The target was the thioredoxin domain of DnaJ homolog subfamily C member 10 from Xenopus laevis: HVITLGPTNFPGKDRDTWLVDFFAPWCPPCRALLPELRIASKRLFGQIKFGTLDCTIHEGLCNMHNIRAYPTTVVFNHSNIHEYAGHNNAEEILEFIEDL

The starting binder was a nanobody: EVQLVESGGGLVQPGGSLTLSCAASGFTFSINSMAWYRQAPGKKRELVAGISSGDRTYYMDSVKGRFTISRDNAKNSVYLQMNSLRAEDTAVYYCATMLPLPSSNPRVKDYTILWGQGTLVTVSS

The predicted pose of the binder on its target:
């Protein structure tokens, strides 16, 4: 299950580990990534929460997290923030998470 | 060393105003986004306002029009002007930023969140 995020439910310091997809709706790679995120979220159910944040709606929140390209996948684990800079497919994203 | 120090909290009546300050040291302030978070008793910490290195601002809906975030790069400081305060604004306010960490993995960029110690704002009659 992939949760739609906004300012009120965005991951905080003392929350579960989250993977967040920062995206824009007009972005073709963003649309291609969503089914990959759904695959990954099912494999990691109960371990990591998955969310998406629409940067055209929440531009300021995205700017504050230094999001400069779409899509950008970031893992928030308390105070540790891990930005994924690899290819946007489920298997590589799962490997990224396992190596954390 | 690397730190954020908040000040300006206090007790204020509803409708009143406070200015929070956050002084930064030990990192390159001008290229970092800065944020104010708050945490009320029994609630999770929430993002209140933010300001990018390019002076783009963000506000949570409940504070828009009442709170103003600003930065002064010459003083390595970020401010939160809080007007028309309400009881629901009662919280400990934290200044925060993301600091880059070294990473040997080219597929990963690592950061940590640097937090200040917090400053208490109480809005009460």
């Amino acid at each position: 299950h992939v949760i739609t995020l906004g300012p009120t439910n965005f991951p905080g310091k003392d929350r579960d580990t989250w993977l967040v997809d920062f995206f824009a709706p007009w972005c073709p790679p963003c649309r291609a990534l969503l089914p990959e995120l759904r695959i990954a979220s099912k494999r990691l159910f109960g371990q990591i929460k998955f969310g998406t944040l629409d940067c055209t709606i929440h531009e300021g929140l995205c700017n504050m997290h230094n999001i400069r390209a779409y899509p950008t996948t970031v893992v928030f684990n308390h105070s540790n923030i891990h930005e994924y800079a690899g290819h946007n497919n489920a298997e590589e994203i799962l490997e990224f998470i396992e190596d954390l | 060393e690397v730190q954020l120090v908040e000040s300006g909290g206090g007790l204020v009546q509803p409708g009143g105003s406070l200015t929070l300050s956050c002084a930064a040291s030990g990192f390159t302030f001008s290229i970092n986004s800065m944020a104010w978070y708050r945490q009320a008793p029994g609630k999770k910490r929430e993002l209140v306002a933010g300001i990018s290195s390019g002076d783009r601002t963000y506000y949570m809906d409940s504070v828009k029009g009442r709170f103003t975030i600003s930065r002064d790069n010459a003083k390595n400081s970020v401010y939160l002007q809080m007007n028309s305060l309400r009881a629901e604004d009662t919280a400990v306010y934290y200044c925060a930023t993301m600091l880059p960490l070294p990473s040997s993995n080219p597929r990963v960029k690592d950061y940590t969140i640097l937090w200040g110690q917090g400053t208490l704002v109480t809005v009460s009659s």

Residues are numbered sequentially along each chain, not by an antibody scheme. None of these binders was made or assayed; both the structures and the effects on binding are predictions.

The site had two main parts. A helical patch around target G60, N63, M64 and H65 faced the nanobody's CDR1, CDR2 and neighbouring framework. Beside it, target S79 to A85, mostly strand, formed backbone hydrogen bonds with binder R107, K109, Y111 and I113 in CDR3. Binder M98 lay between the two parts, against target H65 and I81.

## Step 1: Y58L

Y58L, in CDR2, was predicted to be beneficial. The tyrosine had rested against target P7, G60 and M64; leucine kept G60 and M64 and exchanged P7 for L61. Binder M60 took up the contact with P7, and binder S33 gained a hydrogen bond to the backbone of target M64. The smaller nonpolar side chain may have let this face settle more closely on the helix. The variant became the current lead.

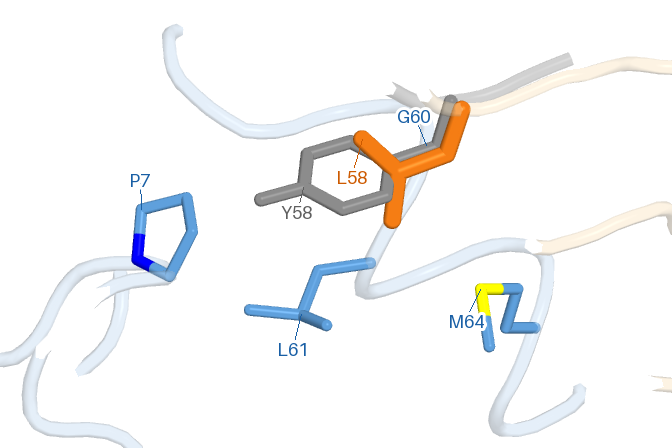
Y58L beside target P7, G60, L61 and M64, with the old side chain in gray, the new one in orange and target residues in blue. Throughout, dashed lines are the polar contacts of just the one model drawn; a bond that most other predictions lack is treated as absent in the text.

## Step 2: T112K

The CDR3 substitution T112K was predicted to be neutral. Threonine had hydrogen-bonded to the backbone of target S79, whereas lysine only grazed S79 and N80. The bond from binder S33 to target M64 also disappeared. Neither bond seemed essential, but the lysine offered no advantage and was not kept.

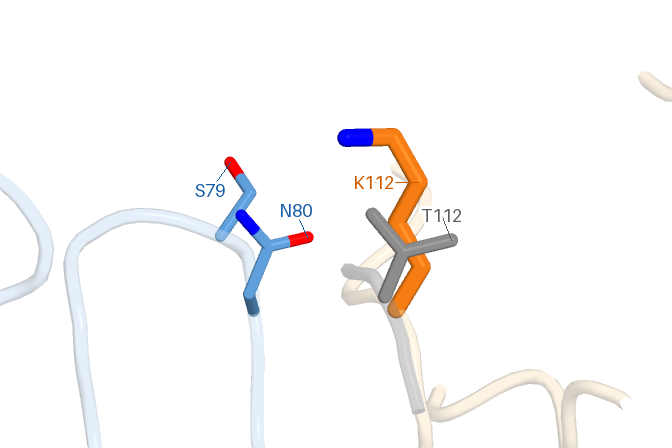
T112K next to target S79 and N80.

## Step 3: M98E, Y111T and I113Y

Together, M98E, Y111T and I113Y were expected to hurt badly. All three original side chains had leaned on target I81, with M98 also reaching H65. The variant could not be placed reliably on the target, so there were no new contacts to interpret. Disruption of the nonpolar cluster around I81 was a plausible cause, though no single substitution could be blamed.

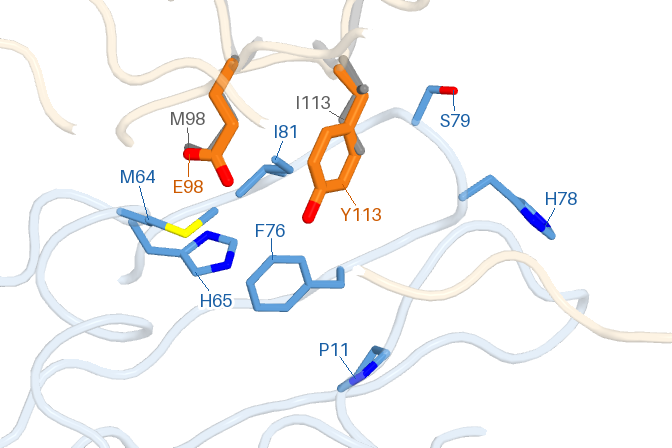
I113Y and M98E, with target residues including M64, H65, S79 and I81.

## Step 4: S52D and D110S

Pairing S52D in CDR2 with D110S in CDR3 was expected to help. Position 52 stayed at the margin, brushing target N63 as serine and both N63 and M64 as aspartate. Position 110 hydrogen-bonded to target H82 before and after, while binder L58 lost its contact with M64. These contacts did not explain the gain, and either substitution could have been responsible. Both entered the current lead.

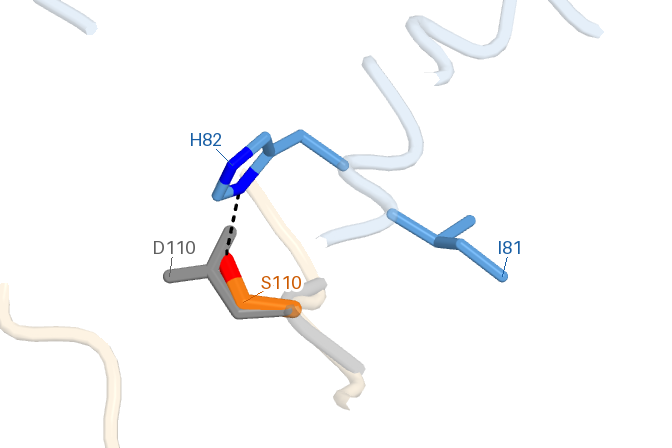
D110S alongside target I81 and H82.

## Step 5: G50F, M98V and V108K

The combination of G50F, M98V and V108K was predicted to be beneficial. G50 had scarcely reached target M64, but the phenylalanine ring lay against both N63 and M64. At position 98, valine contacted M64 in place of H65 and I81. K108 kept the old valine's contact with target F96 and added L100, presumably through the long aliphatic part of its side chain.

The nanobody also shifted. Binder A35 and Y37 closed in on target M64, and binder K44 formed a salt bridge with target D14, while binder S33 let go of M64 and R56 stopped packing against N63. Enclosing the methionine in a nonpolar pocket was an attractive explanation, although this step could not divide the credit. All three substitutions were carried forward.

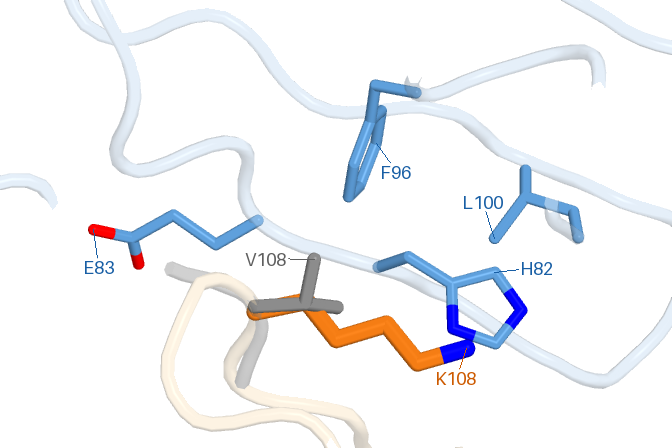
V108K near target H82, E83, F96 and L100.

## Step 6: L101F, R107E and Y111R

L101F, R107E and Y111R, all in CDR3, were predicted to be strongly deleterious. In the current lead, L101 touched target N80 and R107 paired with the backbone of A85. Y111 lay against H65 and I81, hydrogen-bonding to the former and to the backbone of the latter. No dependable model of the new complex emerged. A charge in the tyrosine's place may have been costly, but so may the bulk at 101 or the charge reversal at 107.

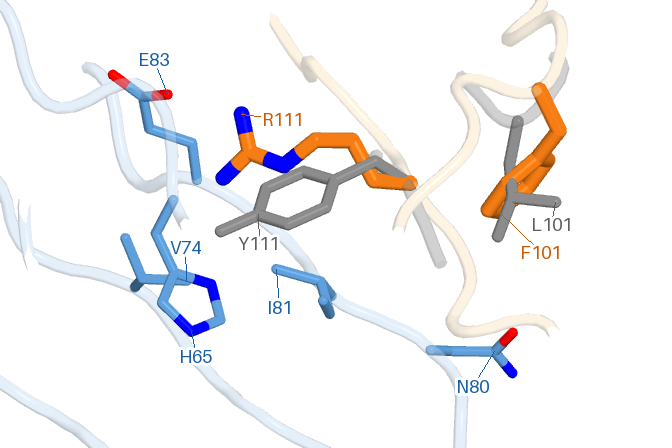
Y111R and L101F among target H65, V74, N80, I81 and E83.

## Step 7: R56K and S110M

R56K with S110M was expected to hurt. Lysine traded the arginine's hydrogen bond to target N63 for a salt bridge with E59. Methionine rested on target H82 without the serine's hydrogen bond, and the backbone bond between binder R107 and target A85 was lost. The new salt bridge apparently did not make up for these losses, and the current lead stood.

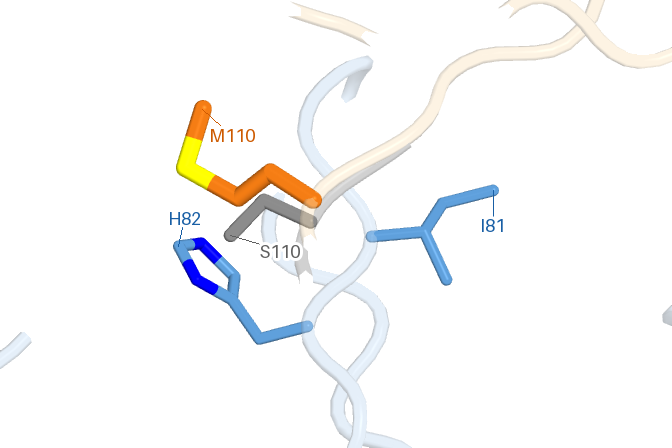
S110M beside target I81 and H82.

## Step 8: L101T and K109N

The prediction for L101T with K109N was strongly deleterious. Unlike leucine, which had reached target N80, threonine made no consistent contact. Asparagine preserved the backbone bond to target E83 but lost the packing that lysine had provided against it. This suggested that backbone pairing needed support from longer side chains at one or both positions.

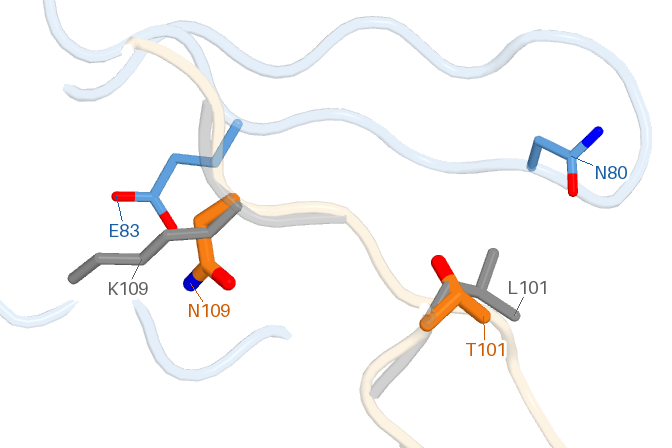
K109N and L101T with target N80 and E83.

## Step 9: R56I and T112R

Combining R56I and T112R was predicted to be deleterious. Isoleucine could not replace the hydrogen bond to target N63 and found no stable partner. R112 gave up the bond to the S79 backbone and only skimmed S79 and I81, although binder R107 gained a salt bridge with target E92. Since lysine had been tolerated at 112 in an earlier lead, suspicion fell more on R56I, without proof.

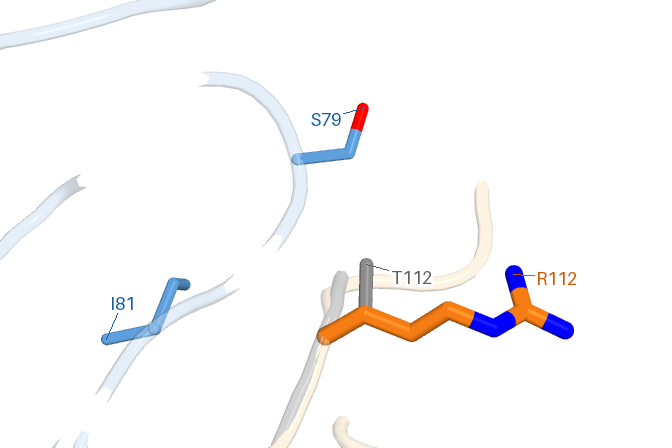
T112R near target S79 and I81.

## Step 10: Y111V

On its own, Y111V was expected to hurt severely. The tyrosine had joined the two parts of the site by contacting target H65 and I81, and with valine the binder had no reliable placement. A short, branched side chain probably could not span that gap, and it had no hydroxyl for hydrogen bonding. Losing Y111 might therefore have been enough to account for steps 3 and 6.

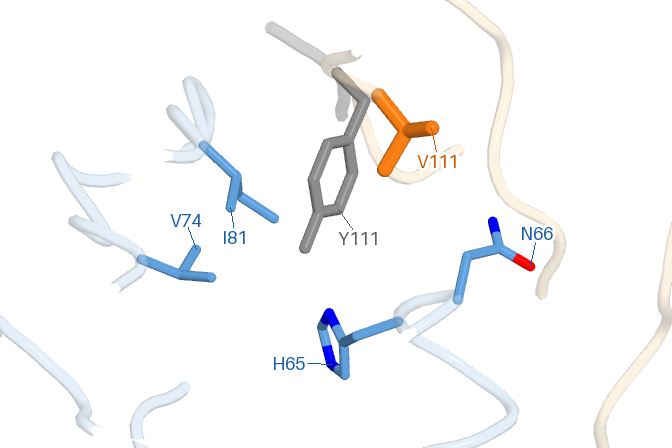
Y111V, with the variant overlaid on the earlier design's pose, near target H65, N66, V74 and I81.

## Step 11: T97I and S110D

T97I and S110D together were predicted to be highly deleterious. T97 had made only glancing contact with target M64, and S110 had hydrogen-bonded to H82; the variant's binding mode was uncertain. Aspartate at 110 had made that same bond in earlier designs, so the contacts offered no clear explanation. Isoleucine may have disturbed the base of CDR3, but its effect was not isolated.

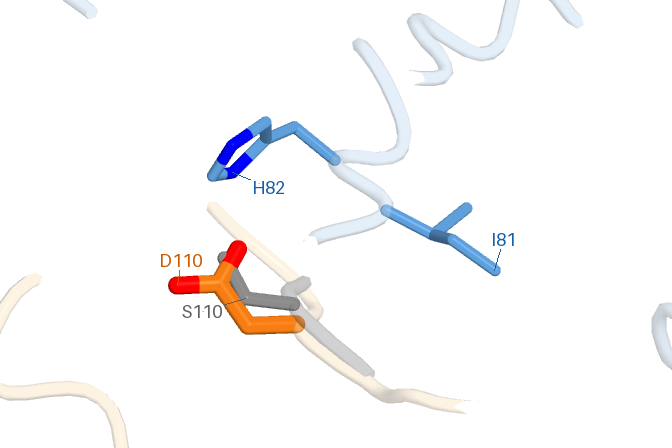
S110D next to target I81 and H82.

## Step 12: F50G, V98E and S110D

The set F50G, V98E and S110D was expected to hurt. Glycine lost the ring's packing against target N63 and M64. E98 left M64 to hydrogen-bond with H65 and touch I81, and D110 kept the bond to H82. The binder shifted, pulling its A35 and Y37 off target M64 and its L47 off G60. New contacts from binder S33, L58 and M60 apparently did not compensate for opening the pocket.

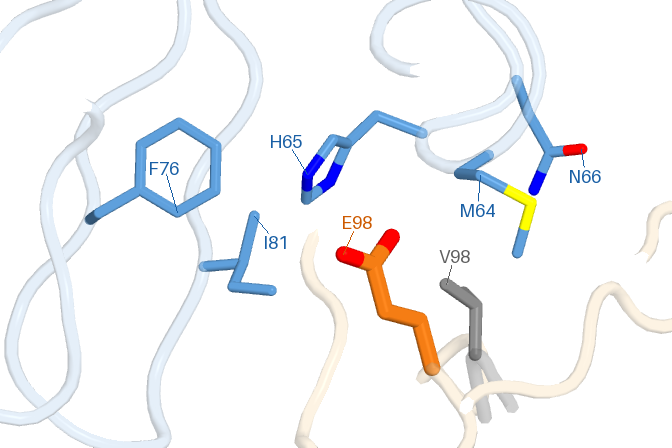
V98E among target M64, H65, N66, F76 and I81.

## Step 13: F50W

F50W came out as neutral in the prediction. Tryptophan covered target N63 and M64 just as phenylalanine had. The position seemed to accept a larger aromatic ring without profiting from it, and the current lead kept F50.

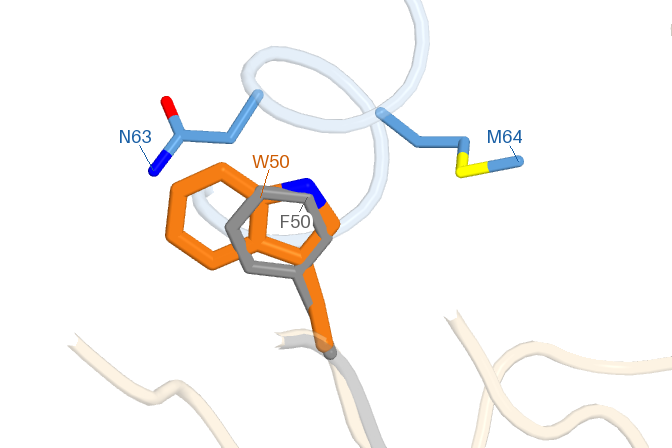
F50W against target N63 and M64.

## Step 14: K109R and Y111F

K109R and Y111F were jointly predicted to be strongly deleterious. K109 had engaged target E83, and Y111 had engaged H65 and I81, but the variant gave no trustworthy complex for comparison. Both substitutions were conservative. Phenylalanine lacks only the hydroxyl, which hinted that the hydrogen bond to H65 mattered, although a poor fit of arginine at 109 could not be excluded.

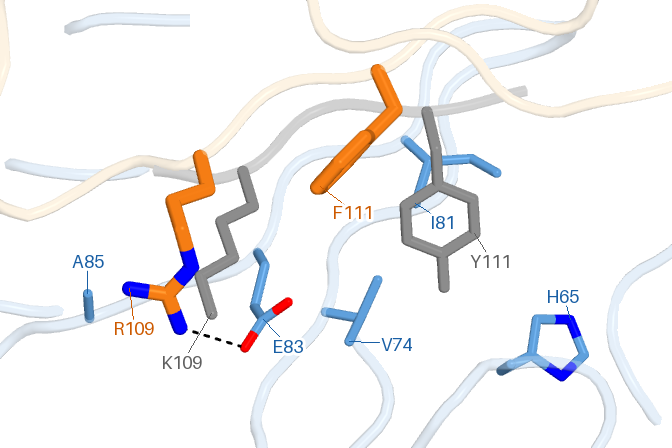
Y111F and K109R with target H65, V74, I81, E83 and A85.

## Step 15: F50G

F50G alone was expected to hurt a great deal. Packing against target N63 and M64 dwindled to a faint touch on M64. As in step 12, the binder moved, with A35 and Y37 leaving M64 and L47 leaving G60, while binder R56, L58 and M60 picked up other contacts. This isolated the value of the ring, which seemed to hold the pocket against the methionine. The penalty had been milder in step 12, so the accompanying substitutions there may have partly offset it.

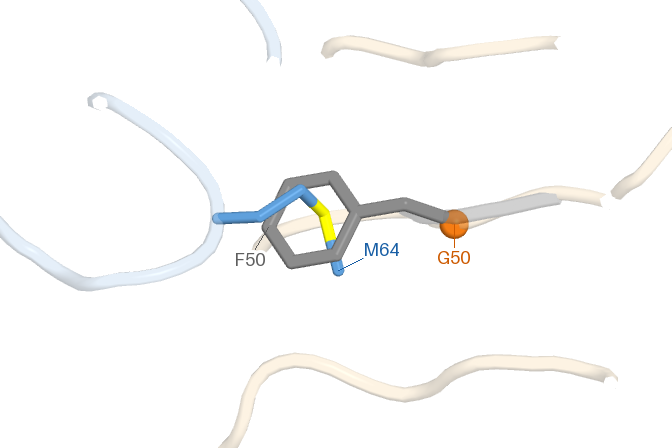
F50G beside target M64, with the old binder overlaid on the new pose.

## Step 16: L101Q and Y111V

For L101Q with Y111V, the predicted effect was strongly deleterious. The substitutions removed the leucine that met target N80 and the tyrosine that met H65 and I81, and the resulting complex was poorly defined. Y111V had done as much alone, so little could be learned about the glutamine except that it provided no rescue.

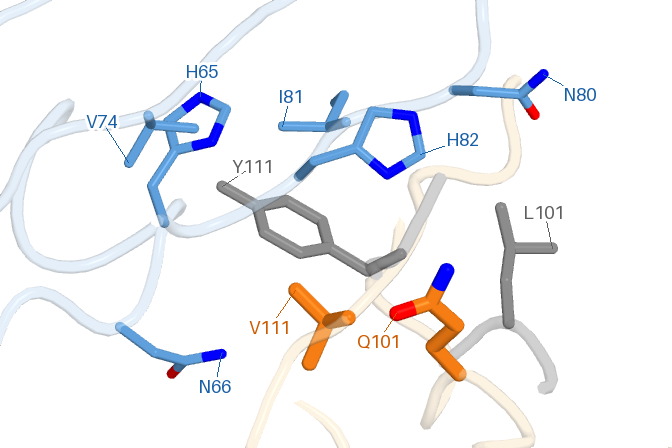
Y111V and L101Q, with the variant overlaid on the earlier design's pose, near target residues including H65, N80 and I81.

## Step 17: A35I, S110A and Y111L

A35I, S110A and Y111L were expected to hurt severely as a group. The original residues had contacted target M64, H82, and the H65 and I81 pair, respectively; the variant could not be positioned with confidence. Isoleucine may have crowded the methionine pocket, while alanine and leucine both lacked the hydroxyls of the residues they replaced. The result matched every other replacement of Y111, though the causes were not separable.

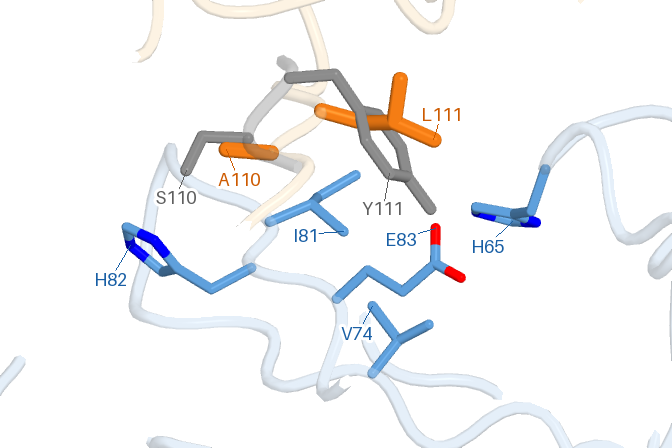
Y111L and S110A among target H65, V74, I81, H82 and E83.

## The resulting design

The best design was the lead from step 5, carrying G50F, S52D, Y58L, M98V, V108K and D110S: EVQLVESGGGLVQPGGSLTLSCAASGFTFSINSMAWYRQAPGKKRELVAFIDSGDRTLYMDSVKGRFTISRDNAKNSVYLQMNSLRAEDTAVYYCATVLPLPSSNPRKKSYTILWGQGTLVTVSS

It was predicted to be far better than the starting nanobody, and its interface was modelled with confidence.

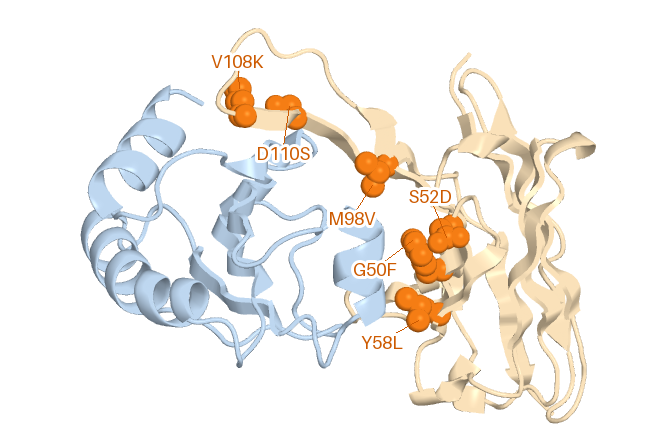
The whole final complex, with the target in pale blue, the binder in pale orange and side chains that differ from the start as orange spheres.

On the helical side, the predictions favor a nonpolar pocket around target M64, built from binder A35, Y37, V98 and an aromatic residue at 50. Phenylalanine and tryptophan served about equally there, while glycine was costly. Nearby, leucine was preferred to tyrosine at 58, and arginine at 56 supplied a hydrogen bond to target N63.

Along the strand, they favor CDR3 backbone pairing with target I81, E83 and A85, anchored by binder Y111 against H65 and I81. Evidence from combined substitutions also supports keeping binder L101, the long lysines at 108 and 109, and a small hydrogen-bonding serine at 110; position 112 appeared more tolerant. The changes to avoid are opening the M64 pocket, shortening the side chains at 101 and 109 together, and above all replacing Y111, since every variant without it was predicted to be strongly deleterious.